# Reading an antibody interface around a basic patch: VH and VL mutations against a Dehalococcoidia amidohydrolase-related protein

A lysine stands at the heart of this site, with an arginine beside it and acidic residues not far off. A binder here must satisfy strong positive charge in one place and negative charge in another, with greasy helix surface between them. The target is an amidohydrolase-related domain-containing protein from a Dehalococcoidia bacterium, and the binder is an antibody Fv. All structures and binding effects below are presumably sensible estimates from a structure prediction model; none is a measurement.

Target: MIIEWNAHMFSTDTKRYPFHDKATYIPKPESQSSHPLDEYIARMKKYEIDRAVLVHPEPYGDDHTLALDCVAERPDLFKTTALFYPKDPHAPDKLRTLVKSNQEAIVAFRFHAHEEQRTYLESFKTQMLRNCGKLQVISD

Starting Fv, VH and VL: VH: EVQLEESGPELVKPGASVKISCKASGYLDRRAVTNWLRQKPGQGLEWIGWVNKNQKGYNEKFKDKATLTADTSSSIVYMHLSSLTSDDNAVYFCTRRDYRINSDYWGEGTLLTVSS VL: DILMTQTPLSLPVSLGDQASISCRSSQSYRYLFGRNYFEWYLQKPGQSPTLLIYKASNRYSGVPDRFSGSGSGTDFTLKISRVEAEDLGVYYCFQDLQYKSTFGAGTKLEVK

Predicted starting complex, target first:
């Protein structure tokens, strides 16, 4: 069966799903939807995609609310990645809390990092793997 | 723990304006949403609008009555109500909602009385 | 405009009874995650409303398990399995939307 791994979800509802202050871009209006889950499911049907991993988009930062709401609505179709900021000293605890609250919904995480932080990232990656068990780390 | 402090009761004359504040006494993420509502005597709740760090939205009914602002340096949100009449007599509530953790906090309400 | 029709408007009960309150939205929002935008509040006399149920069926922190929410599309229900004195007051359904957030008119739960 076909599993999609490159699906971004953006909502026009900026009350519930605001973009993060650290967002490096704001998605174009045509990339945002009032019903992004239903539109993506229709696309999956059209292209015969059976399941998908939502790639949590950078403009939402470490706020995973939209992706997790989508997975919660259709856990039979979706899992998601997560994103954290490695300079955030609370990121390991945030990941632990997120995984505890959303067991099986999150399959991987990634972090936004600068080159000068590679040694820190390896230690940080090790700590995050201890907190997640089976989660995979996706480097930028 | 978070507590929301609204400004105290207001007694004003018809045609006046008022500015009601909503201050959080604990930590809130800057992306928490502040909603404003009103409840006329003996009646239900009406939603007025919302504001977060960067954006706001209004119930169309209140678009020309209410203006919401947030102090970018603090956790205080304001609602300005204009051209007041006795139809605006109500208790006005602020709420703060963080959708990431589904927290929900309410102020005690601000009584507005527009005297004739 | 969205109309939220709440029934009944008054619900007299004996303590220990089961209570059921319905709310119907004039417009469906199921294409936006269905029940994720639907909430129930209790307002006791002289107090601010308190959140009971969010996302149609999730109990808010500290809410007893005798409260349950269900429904999807346009039709939503709050049930109380055994009414206690502390449950008396006015119940509001609420649809939490970006520009059209709407409360129901309320249901007064009171002793017969």
């Amino acid at each position: 069966m076909i599993i999609e791994w490159n699906a971004h979800m953006f909502s026009t509802d900026t009350k519930r799903y605001p973009f993060h202050d650290k967002a490096t871009y704001i998605p174009k209006p045509e990339s945002q939807s009032s019903h992004p889950l239903d539109e993506y499911i229709a696309r999956m049907k059209k292209y015969e995609i059976d399941r998908a991993v939502l790639v949590h988009p950078e403009p939402y930062g470490d706020d995973h609310t939209l992706a997790l709401d989508c997975v919660a609505e259709r856990p039979d179709l979706f899992k998601t990645t997560a994103l954290f900021y490695p300079k955030d000293p609370h990121a390991p605890d945030k990941l632990r809390t997120l995984v505890k609250s959303n067991q099986e919904a999150i399959v991987a995480f990634r972090f936004h990092a600068h080159e000068e932080q590679r040694t820190y990232l390896e230690s940080f990656k090790t700590q995050m793997l201890r907190n997640c068990g089976k989660l995979q780390v996706i480097s930028d | 723990e978070v507590q929301l402090e609204e400004s105290g009761p207001e007694l004003v004359k018809p045609g006046a304006s008022v500015k009601i504040s909503c201050k959080a006494s604990g930590y809130l993420d800057r992306r928490a949403v502040t909603n404003w509502l009103r409840q006329k005597p003996g009646q239900g709740l009406e939603w007025i609008g919302w504001v977060n760090k960067n954006q706001k939205g209004y119930n169309e009914k209140f678009k020309d009555k209410a203006t919401l602002t947030a102090d970018t340096s603090s956790s205080i949100v304001y609602m300005h109500l204009s051209s007041l009449t006795s139809d605006d007599n109500a208790v006005y509530f602020c709420t703060r909602r963080d959708y990431r953790i589904n927290s929900d906090y309410w102020g005690e309400g601000t009584l507005l009385t527009v005297s004739s | 405009d969205i109309l939220m029709t709440q029934t009944p408007l008054s619900l007299p009960v004996s303590l220990g009874d089961q209570a059921s309150i319905s709310c119907r939205s004039s417009q469906s929002y199921r294409y936006l995650f269905g029940r994720n935008y639907f909430e129930w509040y209790l307002q006791k006399p002289g107090q601010s409303p308190t959140l009971l149920i969010y996302k149609a069926s999730n109990r808010y922190s500290g809410v007893p398990d005798r409260f349950s929410g269900s429904g999807s599309g346009t039709d939503f229900t709050l049930k109380i399995s055994r009414v206690e004195a502390e449950d008396l007051g006015v119940y509001y359904c609420f649809q939490d939307l970006q520009y059209k957030s709407t409360f129901g008119a309320g249901t007064k739960l009171e002793v017969k």

Numbering runs sequentially along each chain. Residues labelled VH or VL belong to the antibody; all others belong to the target. The lysine is Lys15, its neighbour Arg16. In the starting model, VH Trp50, VH Val33 and VH Tyr99 cover Lys15, VL Asp96 forms salt bridges with both basic residues, and VL Phe33 rests on Leu37 and Leu66. Each variant is compared with the parent, the best design so far. Try guessing each outcome from the old contacts.

## VH p.Arg31Asn

VH Arg31, in CDR-H1, lies against Pro18 and Asp63 and forms salt bridges with Asp62 and Asp63. This mutation replaces it with a shorter, neutral side chain.

The variant is predicted to bind better and becomes the parent. VH Asn31 keeps contact with Pro18 and hydrogen-bonds to Asp63, while VH Arg30 gains a hydrogen bond to His20. Perhaps a small polar group suits this spot without the cost of burying a full charge.

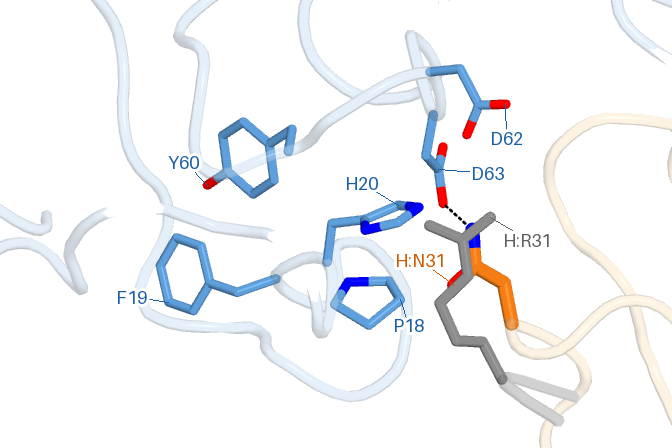
VH p.Arg31Asn near Pro18, Asp62 and Asp63, with the old side chain in gray, the new one in orange and target residues in blue. In every panel, a dashed line is a polar contact in that particular model; the text counts only contacts that most of the models share.

## VL p.Leu32Val + p.Tyr37Leu + p.Lys55Asn

Three light-chain residues change together. In CDR-L1, VL Leu32 touches Leu37 and Glu73, and VL Tyr37 lies on Arg16. In CDR-L2, VL Lys55 forms a salt bridge with Asp69.

Predicted affinity falls sharply, so the parent stays. VL Val32 moves to Tyr17 and Pro36, VL Leu37 still touches Arg16, and VL Asn55 holds nothing steadily. Losing the charge pair with Asp69 probably hurts, but the three effects cannot be separated.

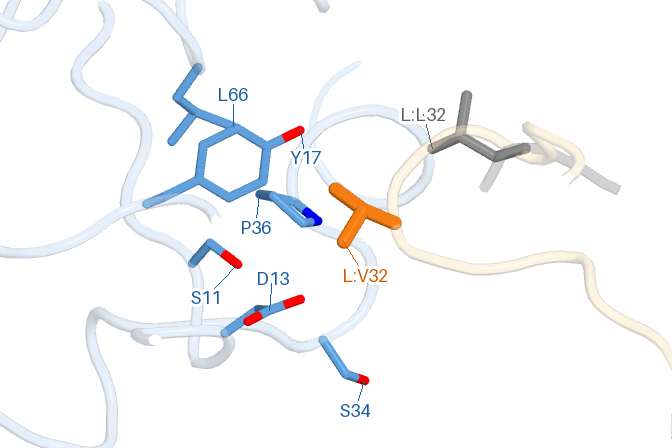
VL p.Leu32Val near Tyr17, Pro36 and Leu66, with the old binder laid onto the new pose.

## VL p.Tyr37His

Here VL Tyr37 changes alone, from one aromatic ring to a smaller, more polar one. The tyrosine's partner is Arg16.

By the score, the variant is level with the parent, which is retained. VL His37 still covers Arg16 and adds a hydrogen bond to it. Both side chains are aromatic and polar, which may be why the swap is neutral.

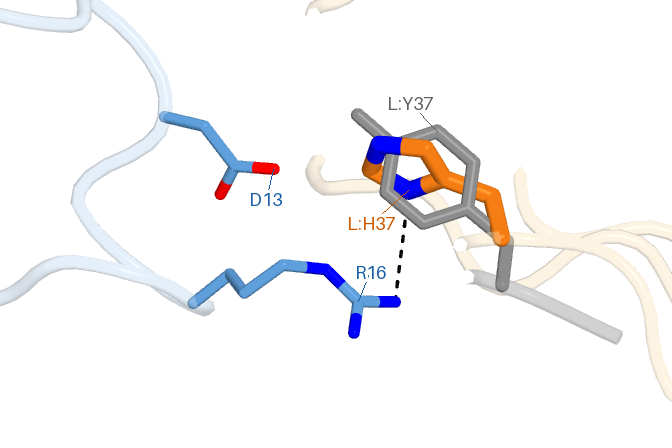
VL p.Tyr37His beside Arg16 and Asp13.

## VH p.Gln55Glu

VH Gln55, in CDR-H2, touches Thr14 and hydrogen-bonds to it. The mutation keeps nearly the same size but adds a negative charge.

This variant ranks higher and is the new parent. VH Glu55 keeps the hydrogen bond to Thr14, although VH Asn31 loses its contact with Pro18. An acid may simply be welcome near Lys15 and Arg16, though the model shows no salt bridge to either.

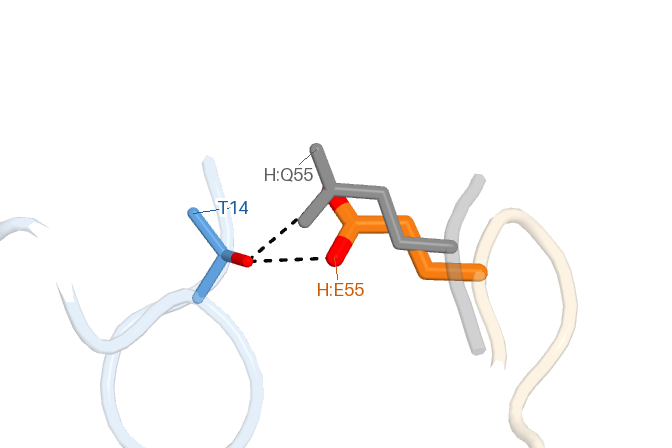
VH p.Gln55Glu beside Thr14.

## VH p.Arg30Phe + VH p.Tyr99Glu + VL p.Arg30Ala

VH Arg30, in CDR-H1, lies on Pro18 and His20 and hydrogen-bonds to the backbone of Phe19. VH Tyr99, in CDR-H3, covers Lys15 and Arg16. VL Arg30, in CDR-L1, only grazes His35 and Asp38.

The modelled interface deteriorates badly, and the parent is kept. None of the new side chains can be placed reliably, so there are no new contacts to interpret. Removing an aromatic ring from the basic patch is a plausible cause, but the combination hides each mutation's share.

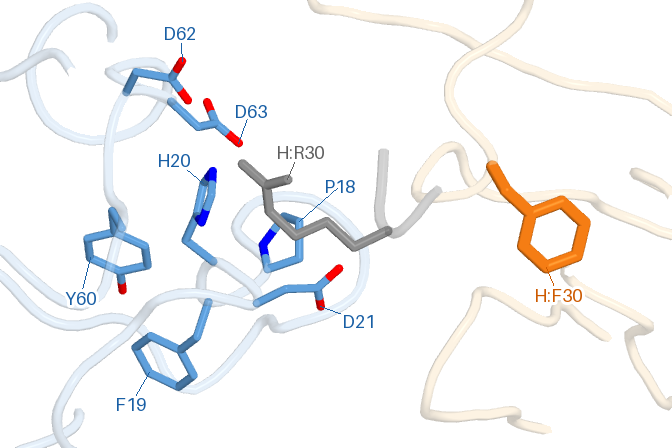
VH p.Arg30Phe near Pro18, Phe19 and His20, with the variant laid onto the earlier design's pose.

## VL p.Leu97Pro

VL Leu97, in CDR-L3, reaches Lys15 through a backbone hydrogen bond. Proline brings a more rigid backbone.

The variant ranks lower, and the parent stands. The hydrogen bond disappears, leaving only slight contact with Lys15, and VL Phe33 loses Leu37, Asp69 and Cys70. New contacts from VH Asn31, VL Arg30 and VL Tyr31 do not make up for this. Proline's rigidity may disturb the loop.

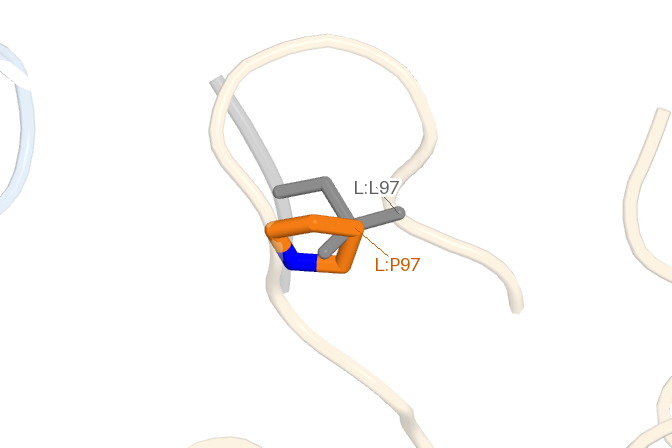
VL p.Leu97Pro, with no target residue close enough to be drawn.

## VH p.Tyr99Gly

Now VH Tyr99 changes alone, giving up its whole side chain and its cover over Lys15 and Arg16.

The variant is far inferior by the score, and the parent remains. VH Gly99 has no reliably modelled contacts. The likely reason is the missing ring, which leaves the basic pair less covered.

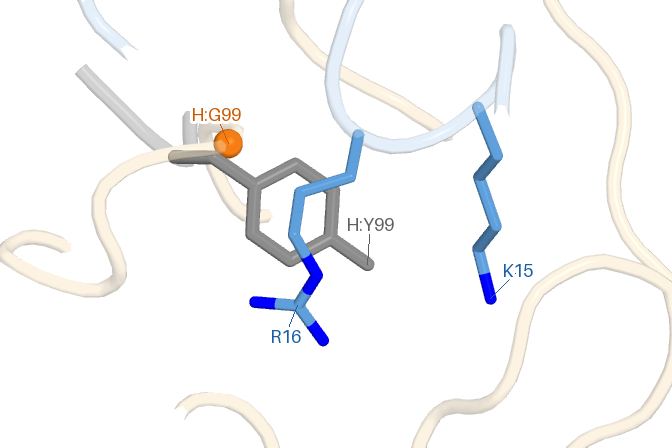
VH p.Tyr99Gly near Lys15 and Arg16, with the variant laid onto the earlier design's pose.

## VH p.Asn54Gly + VH p.Ile101Asp + VL p.Tyr99Gln

VH Asn54, in CDR-H2, hydrogen-bonds to Asp21. VH Ile101 in CDR-H3 and VL Tyr99 in CDR-L3 have no steady target contact.

Predicted affinity rises, and this triple variant becomes the parent. VL Gln99 now hydrogen-bonds to Thr14 and to the backbone of Thr12, and touches Asp13 and Lys15. VH Gly54 and VH Asp101 hold nothing steadily, and VL Leu97 loses its backbone hydrogen bond to Lys15. The polar glutamine offers the clearest explanation, but no variant tests it alone.

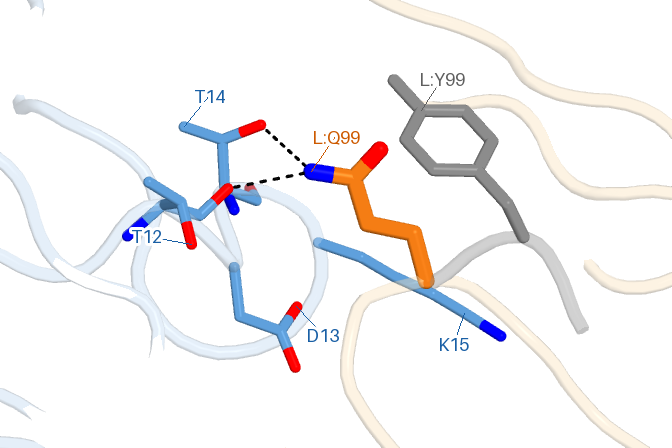
VL p.Tyr99Gln among Thr12, Asp13, Thr14 and Lys15.

## VH p.Arg100Ser

VH Arg100, in CDR-H3, lies against Asp63. Serine is shorter and uncharged.

The variant is predicted to bind worse, leaving the parent in place. VH Ser100 only brushes Asp63 and Thr65. Asp63 probably favors the longer, positively charged partner here.

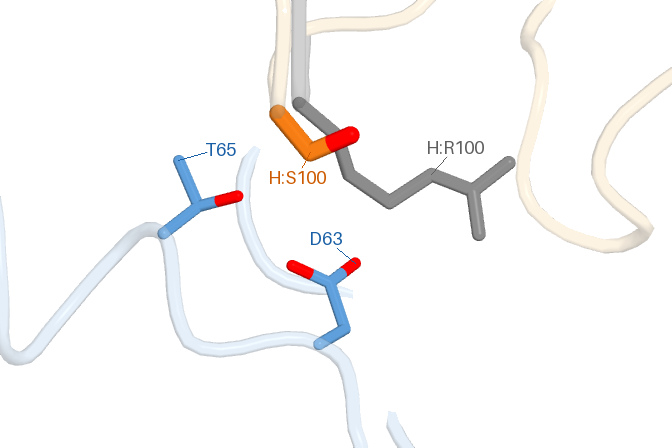
VH p.Arg100Ser near Asp63 and Thr65.

## VH p.Arg30Tyr + VL p.Tyr31Ala + VL p.Lys55Asn

In the current parent, VH Arg30 touches Pro18 and forms a salt bridge with Asp21. VL Tyr31 rests on His35 and Asp38, and VL Lys55 pairs with Asp69.

This combination ranks far lower, and the parent holds. The binder's pose shifts: VH Tyr30 lies on His20, VL Ala31 barely reaches His35, and VL Asn55 has no steady partner. Two salt bridges are gone, a likely but unseparated contribution.

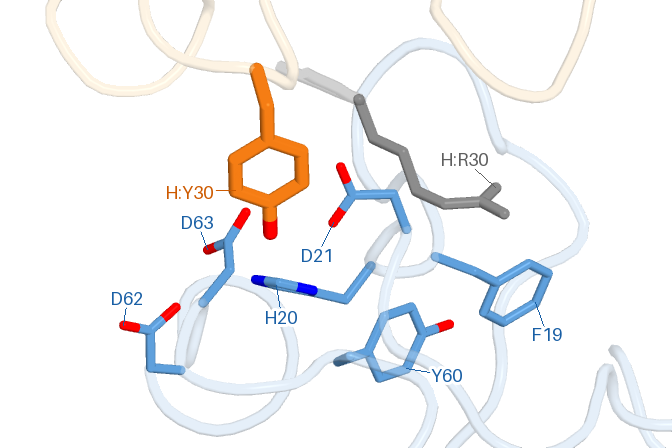
VH p.Arg30Tyr near His20 and Asp21, with the old binder laid onto the new pose.

## VH p.Val33Gln + VL p.Tyr31Thr + VL p.Leu32Asn

VH Val33, in CDR-H1, lies on Lys15. VL Tyr31 covers His35 and Asp38, while VL Leu32 touches Glu73 and makes a backbone hydrogen bond to Asp38.

The variant is predicted to bind far worse, and the parent is unchanged. VH Gln33 gains hydrogen bonds to Lys15, side chain and backbone, but VH Tyr99 loses its contact there. VL Thr31 keeps only His35, and VL Asn32 moves to Leu37. Lost aromatic cover may outweigh the new polar contacts, though the edits remain entangled.

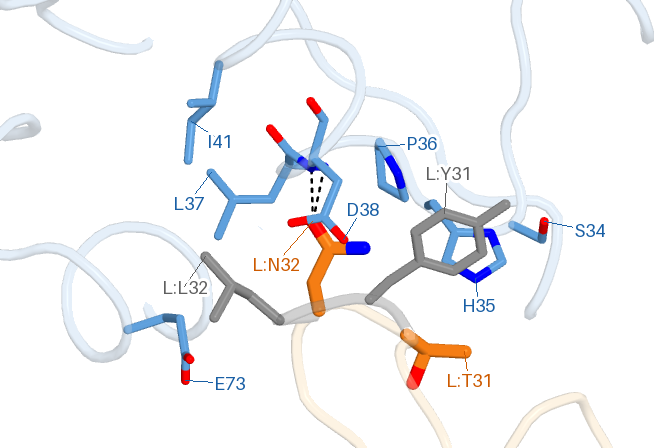
VL p.Tyr31Thr and p.Leu32Asn near His35, Leu37, Asp38 and Glu73.

## VH p.Trp50Asp

VH Trp50, in CDR-H2, spreads a large aromatic side chain over Lys15. Aspartate is small and offers the opposite charge.

The modelled interface deteriorates greatly, and the parent stays. VH Asp50 does form a salt bridge with Lys15, yet VH Arg30 loses Pro18 and VL Phe33 loses Tyr17 and Pro36. The new charge pair apparently does not replace the broad aromatic surface.

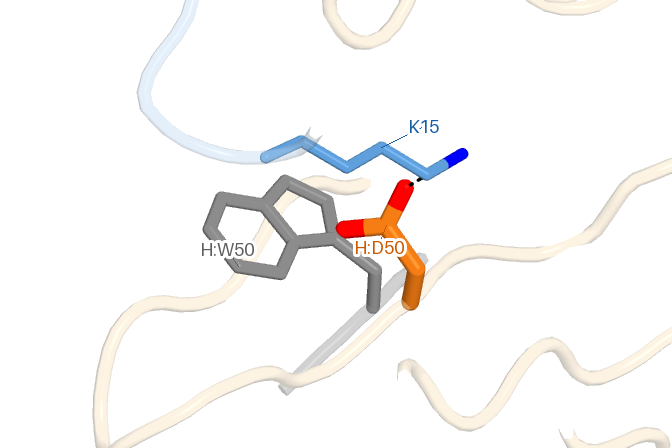
VH p.Trp50Asp beside Lys15.

## VH p.Arg30Tyr

This mutation returns by itself. VH Arg30 still touches Pro18 and pairs with Asp21.

Alone, it is inferior by the score, and the parent is retained. VH Tyr30 moves to His20 and has no salt bridge with Asp21. Loss of positive charge beside an acid is the simplest inference.

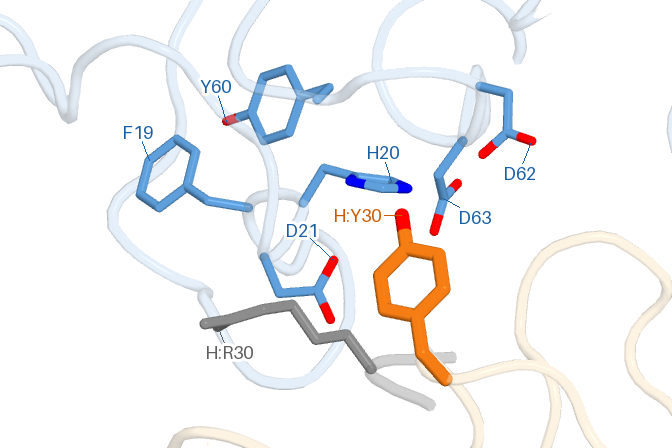
VH p.Arg30Tyr near His20 and Asp21, with the old binder laid onto the new pose.

## VH p.Trp50Tyr

VH Trp50 now gives way to a smaller aromatic residue, again over Lys15.

The variant ranks lower, so the parent remains. VH Tyr50 still touches Lys15, but VH Arg30 loses Pro18 and VL Phe33 loses Tyr17 and Pro36. Tyrosine's smaller ring probably fills the space less well.

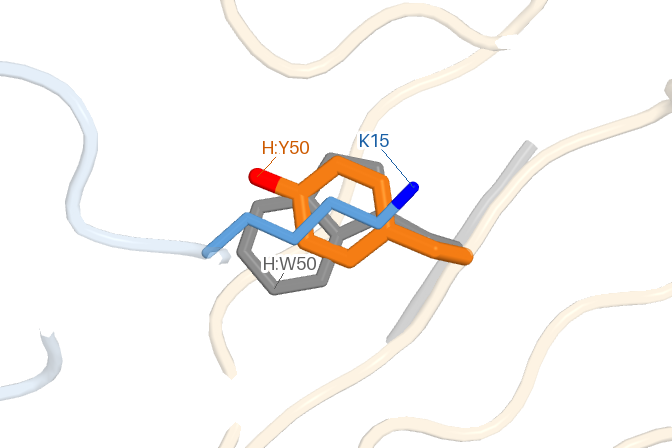
VH p.Trp50Tyr beside Lys15.

## VH p.Asn52Phe

VH Asn52, in CDR-H2, only grazes Thr14 and Pro18. Phenylalanine is larger and nonpolar.

Predicted affinity falls steeply, and the parent stands. VH Phe52 gains firm contact with Pro18, but VH Arg30 loses that proline and VH Asn31 loses its hydrogen bond to Asp63. The added bulk may crowd its neighbours.

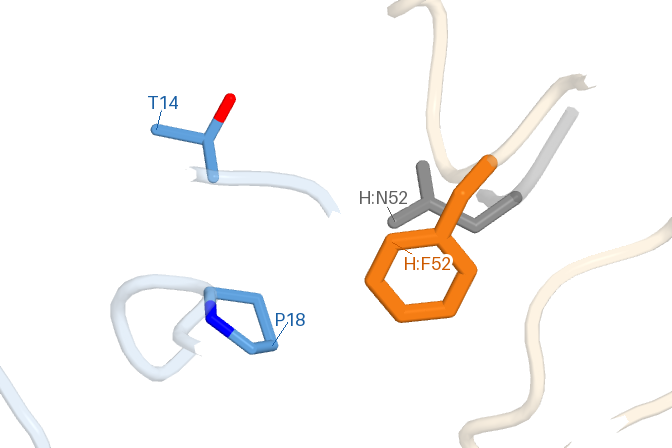
VH p.Asn52Phe near Thr14 and Pro18.

## VH p.Asn52Glu

The same asparagine now becomes a longer, negatively charged residue.

This variant is predicted to bind worse, and the parent is kept. VH Glu52 merely skims Thr14, Lys15 and Pro18, while the same VH Arg30 and VH Asn31 contacts vanish. Extra size is again a possible reason.

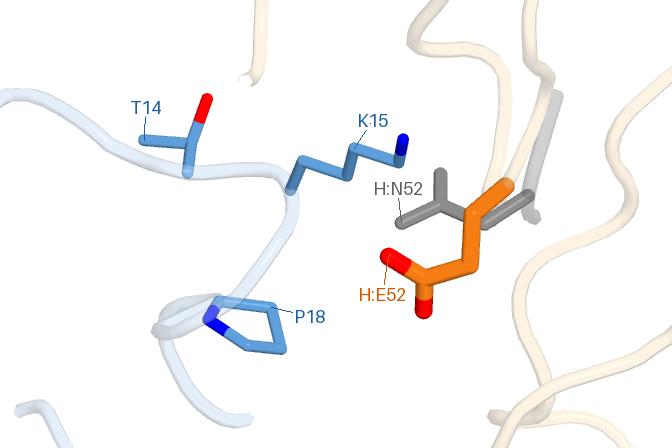
VH p.Asn52Glu near Thr14, Lys15 and Pro18.

## The best design

The best design is the parent set by the VH p.Asn54Gly + VH p.Ile101Asp + VL p.Tyr99Gln variant, which also carries VH p.Arg31Asn and VH p.Gln55Glu. It is predicted to bind far better than the starting Fv.

Final Fv, VH and VL: VH: EVQLEESGPELVKPGASVKISCKASGYLDRNAVTNWLRQKPGQGLEWIGWVNKGEKGYNEKFKDKATLTADTSSSIVYMHLSSLTSDDNAVYFCTRRDYRDNSDYWGEGTLLTVSS VL: DILMTQTPLSLPVSLGDQASISCRSSQSYRYLFGRNYFEWYLQKPGQSPTLLIYKASNRYSGVPDRFSGSGSGTDFTLKISRVEAEDLGVYYCFQDLQQKSTFGAGTKLEVK

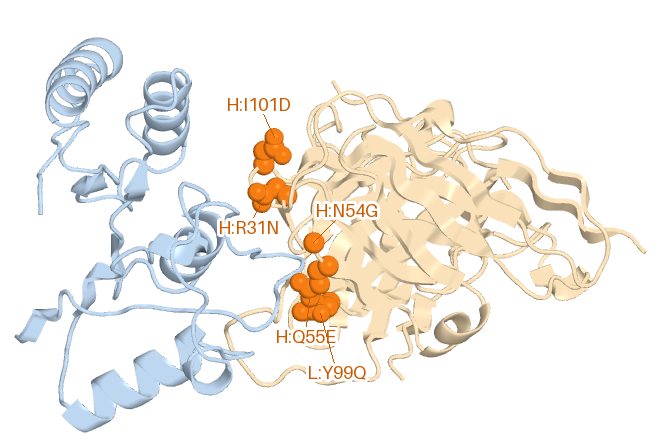
The whole final complex, with the target in pale blue, the binder in pale orange and the side chains that differ from the start as orange spheres.

## What this target wants from a binder

The predictions favor broad aromatic cover over Lys15 and Arg16. VH 50 favors tryptophan: tyrosine is worse and aspartate much worse, even with a salt bridge. VH 99 favors tyrosine over glycine. VL 37 accepts tyrosine or histidine equally.

Charge needs careful placement. Arginine is favored at VH 30, near Asp21, and at VH 100, near Asp63, yet at VH 31 asparagine beats arginine. Glutamate helps at VH 55 but not at VH 52, where the small asparagine is preferred. VL Lys55 looks valuable opposite Asp69, but its loss is seen only alongside other mutations. VL Asp96 pairs with Lys15 and Arg16 in the model, though it is never varied.

VL Gln99 is a promising polar contact for the Thr12 to Lys15 stretch, with its separate effect unknown. The predictions disfavor proline at VL 97. They also advise caution at VH 33, VL 31 and VL 32, where only combined changes are seen, all much worse. The broader lesson is that one new hydrogen bond or salt bridge does not guarantee a better predicted interface if the surrounding contacts are lost.